# Fitting a nanobody to a STAS/SEC14 domain

How does a binder grip a surface that is both charged and greasy? On this STAS/SEC14 domain-containing protein from Myxococcota, a helix carrying arginines, glutamates and alanines lies beside a strand with exposed backbone, with aromatic side chains between them. A nanobody must cover the nonpolar parts without stranding the polar ones.

Target sequence: MALRARFQGHLDAAEGARAADAFAERLAEATPPVAVIFDVREMSGYDSGARKAWQERLWPLRKRIASIRLRGGTPIVRMGGTTLGMLLGIRVHTE

Starting nanobody: QVQLVESGGGLVQAEGSLRLSCLVSGDVFDLYNIGWYRQAPGKQREFVARIVGSTFLEYADSVRGRFTISKDNSKKTLYLQMGSLQPEDTAVYYCRLISGGSYWGQGTQVTVSS

A model of the two together, with the target as the first chain:
Amino acid sequence: MALRARFQGHLDAAEGARAADAFAERLAEATPPVAVIFDVREMSGYDSGARKAWQERLWPLRKRIASIRLRGGTPIVRMGGTTLGMLLGIRVHTE
Amino acid sequence: QVQLVESGGGLVQAEGSLRLSCLVSGDVFDLYNIGWYRQAPGKQREFVARIVGSTFLEYADSVRGRFTISKDNSKKTLYLQMGSLQPEDTAVYYCRLISGGSYWGQGTQVTVSS
Repeated sequence: MALRARFQGHLDAAEGARAADAFAERLAEATPPVAVIFDVREMSGYDSGARKAWQERLWPLRKRIASIRLRGGTPIVRMGGTTLGMLLGIRVHTE
Repeated sequence: QVQLVESGGGLVQAEGSLRLSCLVSGDVFDLYNIGWYRQAPGKQREFVARIVGSTFLEYADSVRGRFTISKDNSKKTLYLQMGSLQPEDTAVYYCRLISGGSYWGQGTQVTVSS
């Protein structure tokens, strides 16, 4: 099963936490294994608190995720995504 | 006292387009977590698309690349641009706002003929 999300602009800590809650809700209801696709082509950046919130929310659900794919992104955004994947033990592919 | 009213549904031929609107009225600070769901006859209501804040958007896989969600906070209006419509998209479309609780509109019928 695939779950798709799109980020745009700068993801601050508060919005990051709310987005992570919303995504985790869908992930918990999805049929594993889940392929996650993040479209980050219009994402300009993120606060470290946002990345931490995503790590915390996804950690209990990490075994449901087979892979993470990042579409686009600046070097900083791609580093944030690959760091998240490494901390969750999930392979991240960049495109 | 929050009210959501959907509009823009109707009958359209396959491969056609429609634009749905959801007007939110009442004591609502903003449209922070708002989205669209749909229910076809005899089926459970399913997620279509959601926007959270200004930075995060989600789409059901079945509508990927065909539907676009957007909002205008100044007009208190949520939109769904639906393209490349297929008969399987036939459903009642509901707007949902999450603001302290869950608020639903009454729905607008979309019928896609082959």

All structures and binding effects here are inferred by computation, not observed in experiments. Numbering runs sequentially along each chain, not by an antibody scheme. Mutations are always in the binder, and each trial is made from and compared with the best design so far, called the template.

## Trial 1

Binder T55, in CDR2, lies against target Q8, pairs with its backbone and hydrogen-bonds to target E15. What happens when T55->G removes the side chain?

Prediction: A large loss, with no reliable placement of the binder. Glycine can still make backbone hydrogen bonds, but its flexibility and lack of bulk may unsettle this strand-like pairing.

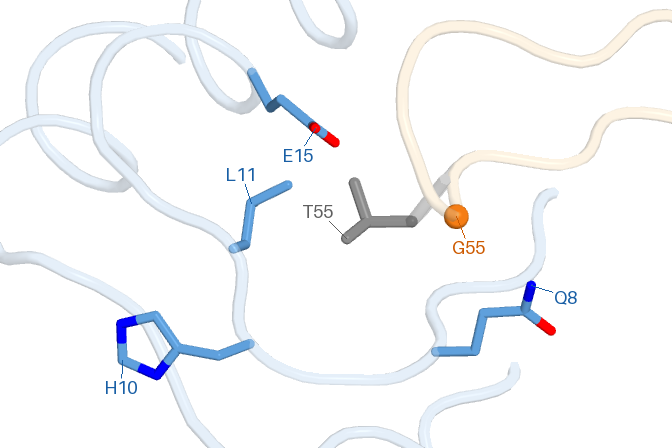
T55->G laid onto the earlier design's pose near target Q8, L11 and E15, with the old side chain gray, the new residue orange and target residues blue. Dashes in these pictures mark polar contacts in a single prediction; some don't hold up in repeat predictions, and the text doesn't count them.

## Trial 2

In CDR1, binder Y32 rests against E15 and R18 of the target helix. Does Y32->F, which deletes the hydroxyl, make a difference?

Prediction: Binding is essentially unchanged, and the template stays. Phenylalanine meets the same residues, suggesting that the hydroxyl contributes little.

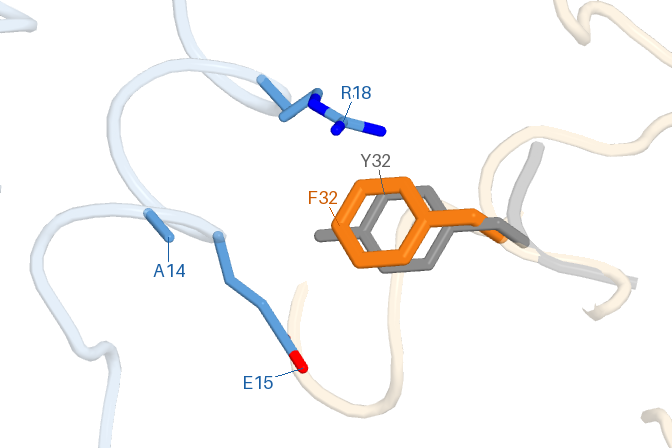
Y32->F beside target A14, E15 and R18.

## Trial 3

Binder Y32 and V52 both touch target R18, while S99 in CDR3 has no consistent partner. What does the greasier combination Y32->F + V52->I + S99->L do?

Prediction: The modelled interaction gets much weaker, and no dependable complex emerges. Y32->F was neutral alone, so suspicion falls on the other mutations or on their combination.

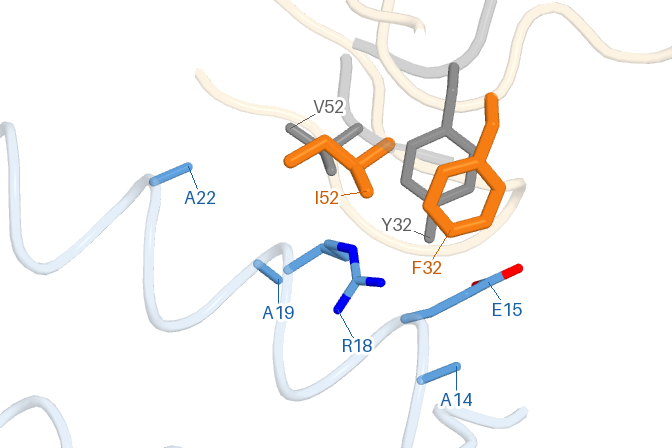
V52->I and Y32->F near target E15, R18, A19 and A22.

## Trial 4

Binder G53, in CDR2, only grazes target E15. How does G53->K fare, bringing a positive charge near that acid?

Prediction: Computed binding goes down sharply, leaving the binder's position uncertain. Opposite charges attract, but this turn may need glycine's small size or unusual backbone angles.

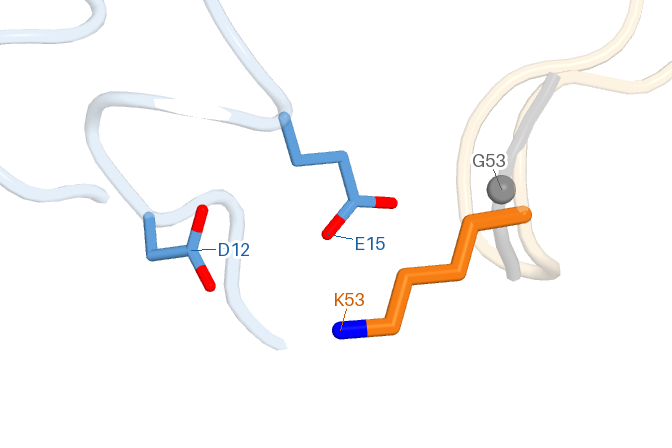
G53->K near target D12 and E15.

## Trial 5

The backbone of binder S54 hydrogen-bonds to target Q8 and E15. Binder F56 nestles among target A5, F7, A19, F23 and W54, and binder L57 pairs with the backbone of target R6 while leaning on R6 and Q8. What follows from S54->A + F56->W + L57->K?

Prediction: A large loss, without a trustworthy bound arrangement. Tryptophan may overfill the pocket, and lysine brings like charge toward target R6, but these effects cannot be separated.

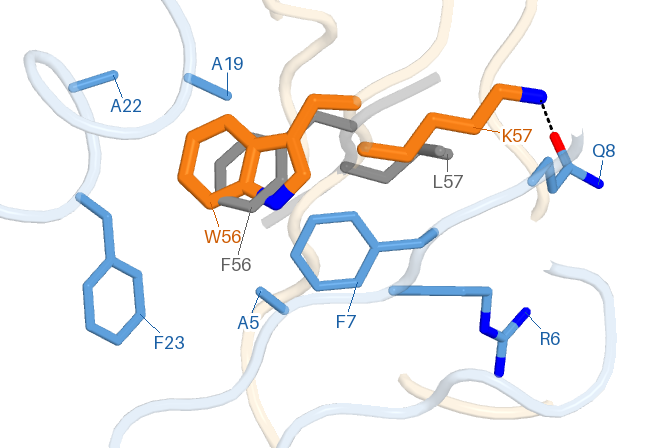
F56->W and L57->K among target A5, R6, F7, Q8, A19 and F23.

## Trial 6

Binder L31 has no regular contact, Y32 touches target E15 and R18, and S54 binds through its backbone. Where does L31->V + Y32->H + S54->R take the design?

Prediction: The modelled interaction gets stronger, and this becomes the template. Binder V31 still lacks a partner, H32 touches only target R18, and R54 keeps the backbone bonds to target Q8 and E15. Arginine may suit the acidic surroundings, but no new salt bridge explains the gain, and no single mutation can claim it.

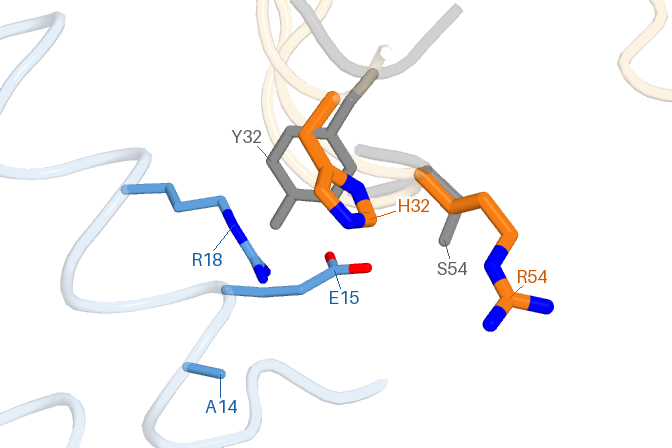
S54->R and Y32->H near target A14, E15 and R18.

## Trial 7

Binder R54 and T55 hydrogen-bond to target Q8 and E15, and binder E58 forms a salt bridge with target R26. What comes of R54->T + T55->I + E58->S?

Prediction: These mutations are predicted to weaken binding greatly, and the binder finds no convincing position. Serine cannot keep the salt bridge, and adjacent branched residues may strain the turn, though neither cause is isolated.

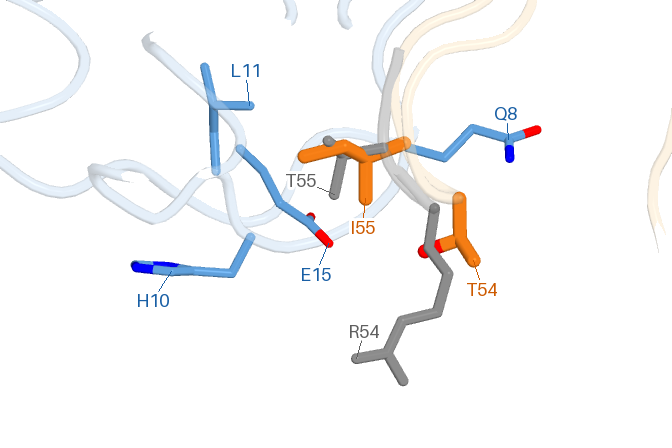
T55->I and R54->T beside target Q8, H10, L11 and E15.

## Trial 8

Binder V52 meets target R18, L57 lies along target R6 and Q8, and E58 pairs with target R26. How does this arginine-rich surface receive V52->Y + L57->E + E58->D?

Prediction: Computed binding goes down steeply, with no reliable complex. Although glutamate could complement target R6, tyrosine may crowd the helix and aspartate may fall short of target R26. Any of the changes could be responsible.

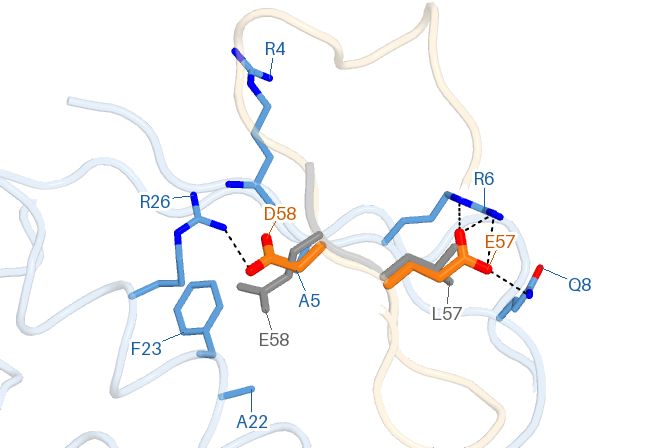
L57->E and E58->D near target R4, R6, Q8, F23 and R26.

## Trial 9

Binder V52 sits against target R18. What does one extra carbon do when V52->I is made alone?

Prediction: A loss. Isoleucine reaches target A19 and A22 as well as R18, while binder T55 loses its backbone hydrogen bond to target E15. The added bulk may shift CDR2 against the helix, so more contact need not mean a better fit.

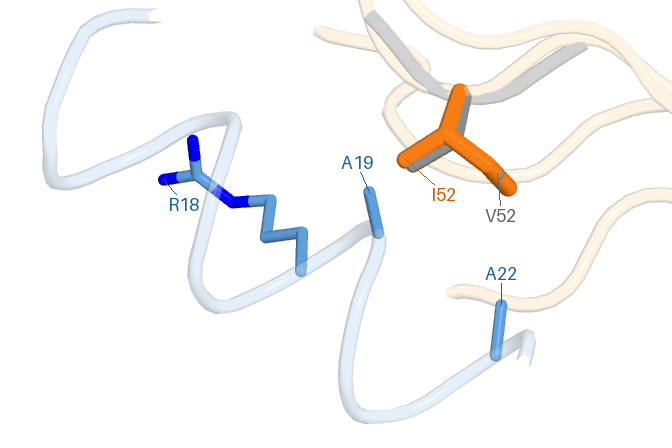
V52->I against target R18, A19 and A22.

## Trial 10

Binder N33, at the end of CDR1, brushes target A22; V52 touches target R18, and L57 follows the target strand. What is the effect of N33->V + V52->D + L57->Q?

Prediction: The modelled interaction gets far weaker, and its geometry is unresolved. Aspartate near target alanines may be costly to bury, and glutamine gives up leucine's nonpolar surface, but the blame cannot be assigned.

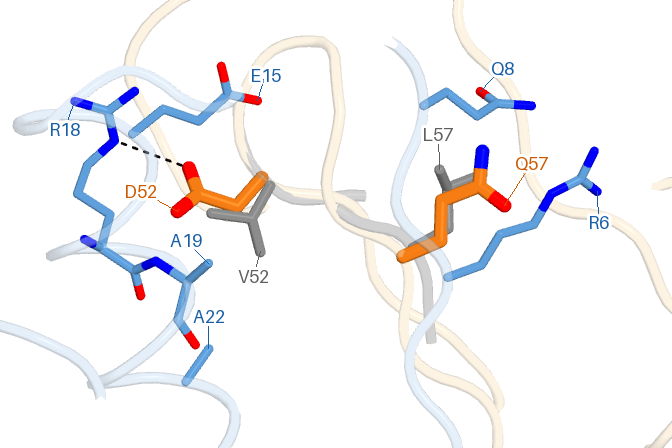
V52->D and L57->Q near target R6, Q8, R18, A19 and A22.

## Trial 11

Binder N33 has only that glancing contact with target A22. Does shortening it with N33->A matter?

Prediction: Computed binding goes up, and N33->A joins the template. Alanine has no steady contact of its own, but binder V31 now meets target R18, V52 reaches target A19, and R96 in CDR3 forms a salt bridge with target E25. Binder H32 leaves target R18, and T55 loses its backbone bond to target E15. Removing asparagine probably lets the neighbors settle differently against the helix.

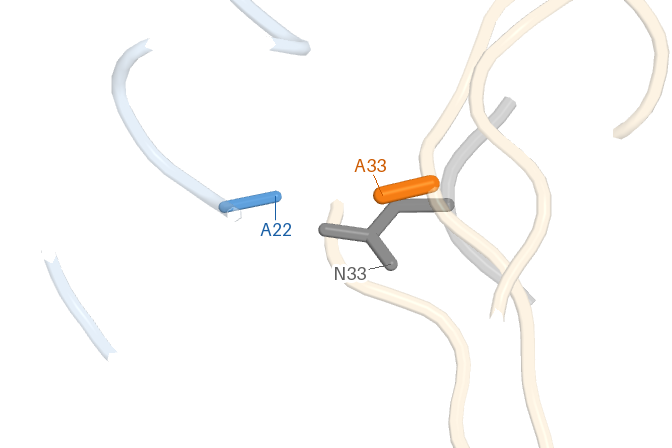
N33->A opposite target A22.

## Trial 12

Binder T55 pairs with the backbone of target Q8 and hydrogen-bonds to target E15. What if T55->V swaps its hydroxyl for a methyl?

Prediction: Binding stays about level, so the template keeps threonine. Valine preserves the backbone pairing and trades the hydrogen bond for packing against target L11 and E15. Set beside the glycine result, this suggests that a small branched shape matters more than the hydroxyl.

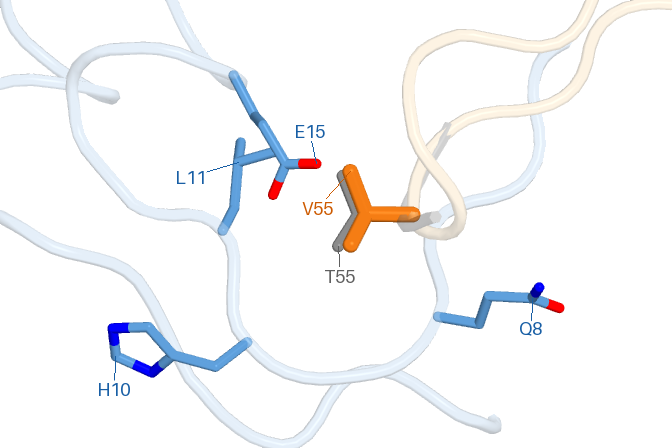
T55->V among target Q8, L11 and E15.

## Trial 13

Binder R96 forms a salt bridge with target E25. How does R96->K compare, with the same charge on a different group?

Prediction: The mutation is predicted to weaken binding. Lysine hardly reaches target E25, and binder H32 replaces V31 against target R18. Arginine's longer reach and broad guanidinium group probably suit this gap better.

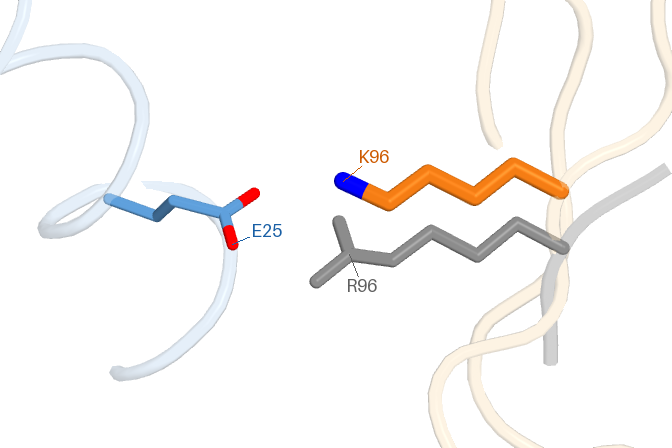
R96->K opposite target E25.

## Trial 14

Binder G53 makes only slight contact with target E15. What does stiffening the turn with G53->P do?

Prediction: A large loss. Proline also just skims target E15, while binder T55 loses its hydrogen bond to that residue and leans on target Q8. Since T55->V gave up this bond harmlessly, the likelier cause is a turn that needs glycine's shape, which fits the lysine result too.

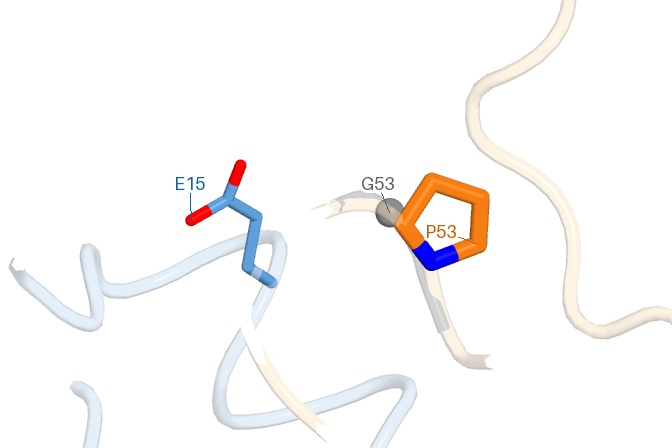
G53->P beside target E15.

## Trial 15

Binder V52 touches target R18 and A19, F56 occupies the nonpolar pocket, and R96 pairs with target E25. What happens with V52->I + F56->M + R96->H?

Prediction: Computed binding goes down heavily. Isoleucine trades target A19 for A22, methionine misses target F23, and histidine loses target E25. Binder F47 slips off target R26, and R50 loses its hydrogen bond to the backbone of target A22. New salt bridges, from binder D30 to target R18 and binder R54 to target D12, apparently cannot compensate. The damage may be shared among the mutations.

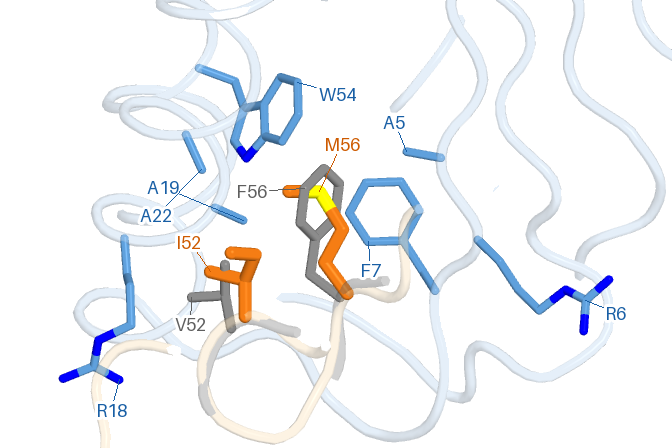
F56->M and V52->I near target A5, F7, R18, A19, A22 and W54.

## Trial 16

The ring of binder F56 touches target A5, F7, A19, F23 and W54. How does the pocket respond to an aliphatic side chain in F56->L?

Prediction: The modelled interaction gets much weaker. Leucine keeps target A5, F7 and A19 but misses F23 and W54. Binder R96 loses target E25, while the salt bridges from binder D30 and R54 reappear. Being hydrophobic seems insufficient: the pocket probably needs phenylalanine's length and flat ring.

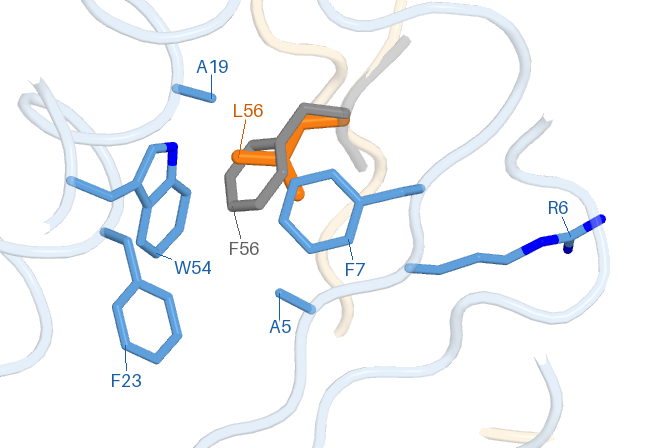
F56->L among target A5, F7, A19, F23 and W54.

## Trial 17

In the template, binder R54 hydrogen-bonds to target Q8 through its backbone. Does reversing its charge with R54->E have any effect?

Prediction: A loss, although glutamate keeps that bond and adds a backbone bond to target E15. Binder D30 also pairs with target R18, and binder Y59 gains a backbone bond to target R26. These contacts do not explain the decline, but repulsion from target D12 and E15 might.

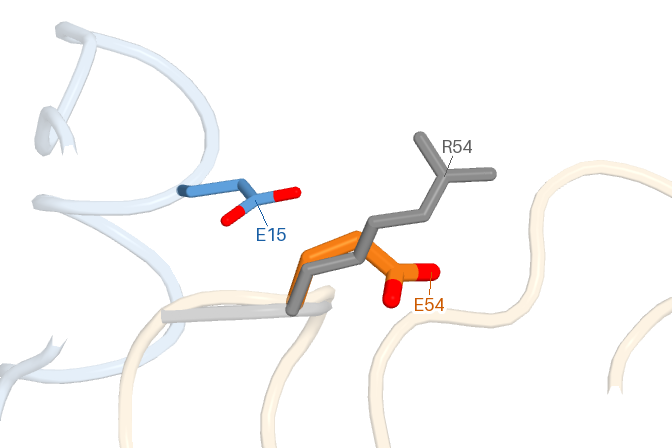
R54->E beside target E15.

## What does this target want?

The best design comes from trial 11 and carries L31->V + Y32->H + N33->A + S54->R. It shows a large predicted gain over the start, with a confidently modelled interface.

Final nanobody: QVQLVESGGGLVQAEGSLRLSCLVSGDVFDVHAIGWYRQAPGKQREFVARIVGRTFLEYADSVRGRFTISKDNSKKTLYLQMGSLQPEDTAVYYCRLISGGSYWGQGTQVTVSS

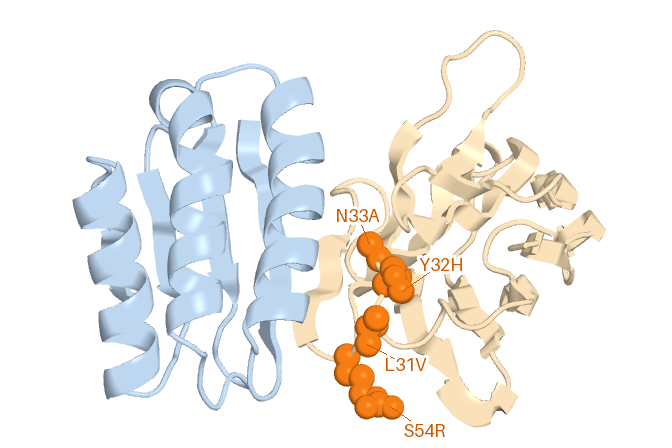
The whole final complex, with the target pale blue, the binder pale orange and side chains that differ from the start as orange spheres.

The predictions favor a CDR2 that lies along the target strand, with binder positions 55 and 57 pairing with the backbone of target Q8 and R6, and binder F56 filling the pocket between strand and helix. Within the binder, they prefer glycine at 53, threonine or valine at 55, valine over isoleucine at 52, arginine over glutamate at 54, and alanine over asparagine at 33. Binder L57 is retained, though its replacements were tested only in combinations.

Around this core, the favored design pairs binder R50 and R96 with target E25, binder E58 with target R26, and binder D61 with target R4, while binder V31 and F47 rest on target R18 and R26. Of these salt bridges, only that of R96 is probed alone, and arginine is favored over lysine.

The predictions argue against replacing the binder's F56 ring, disturbing its glycine turn, stripping the side chain from position 55, or adding bulk at 52. On this surface, they reward a close fit more consistently than extra contacts.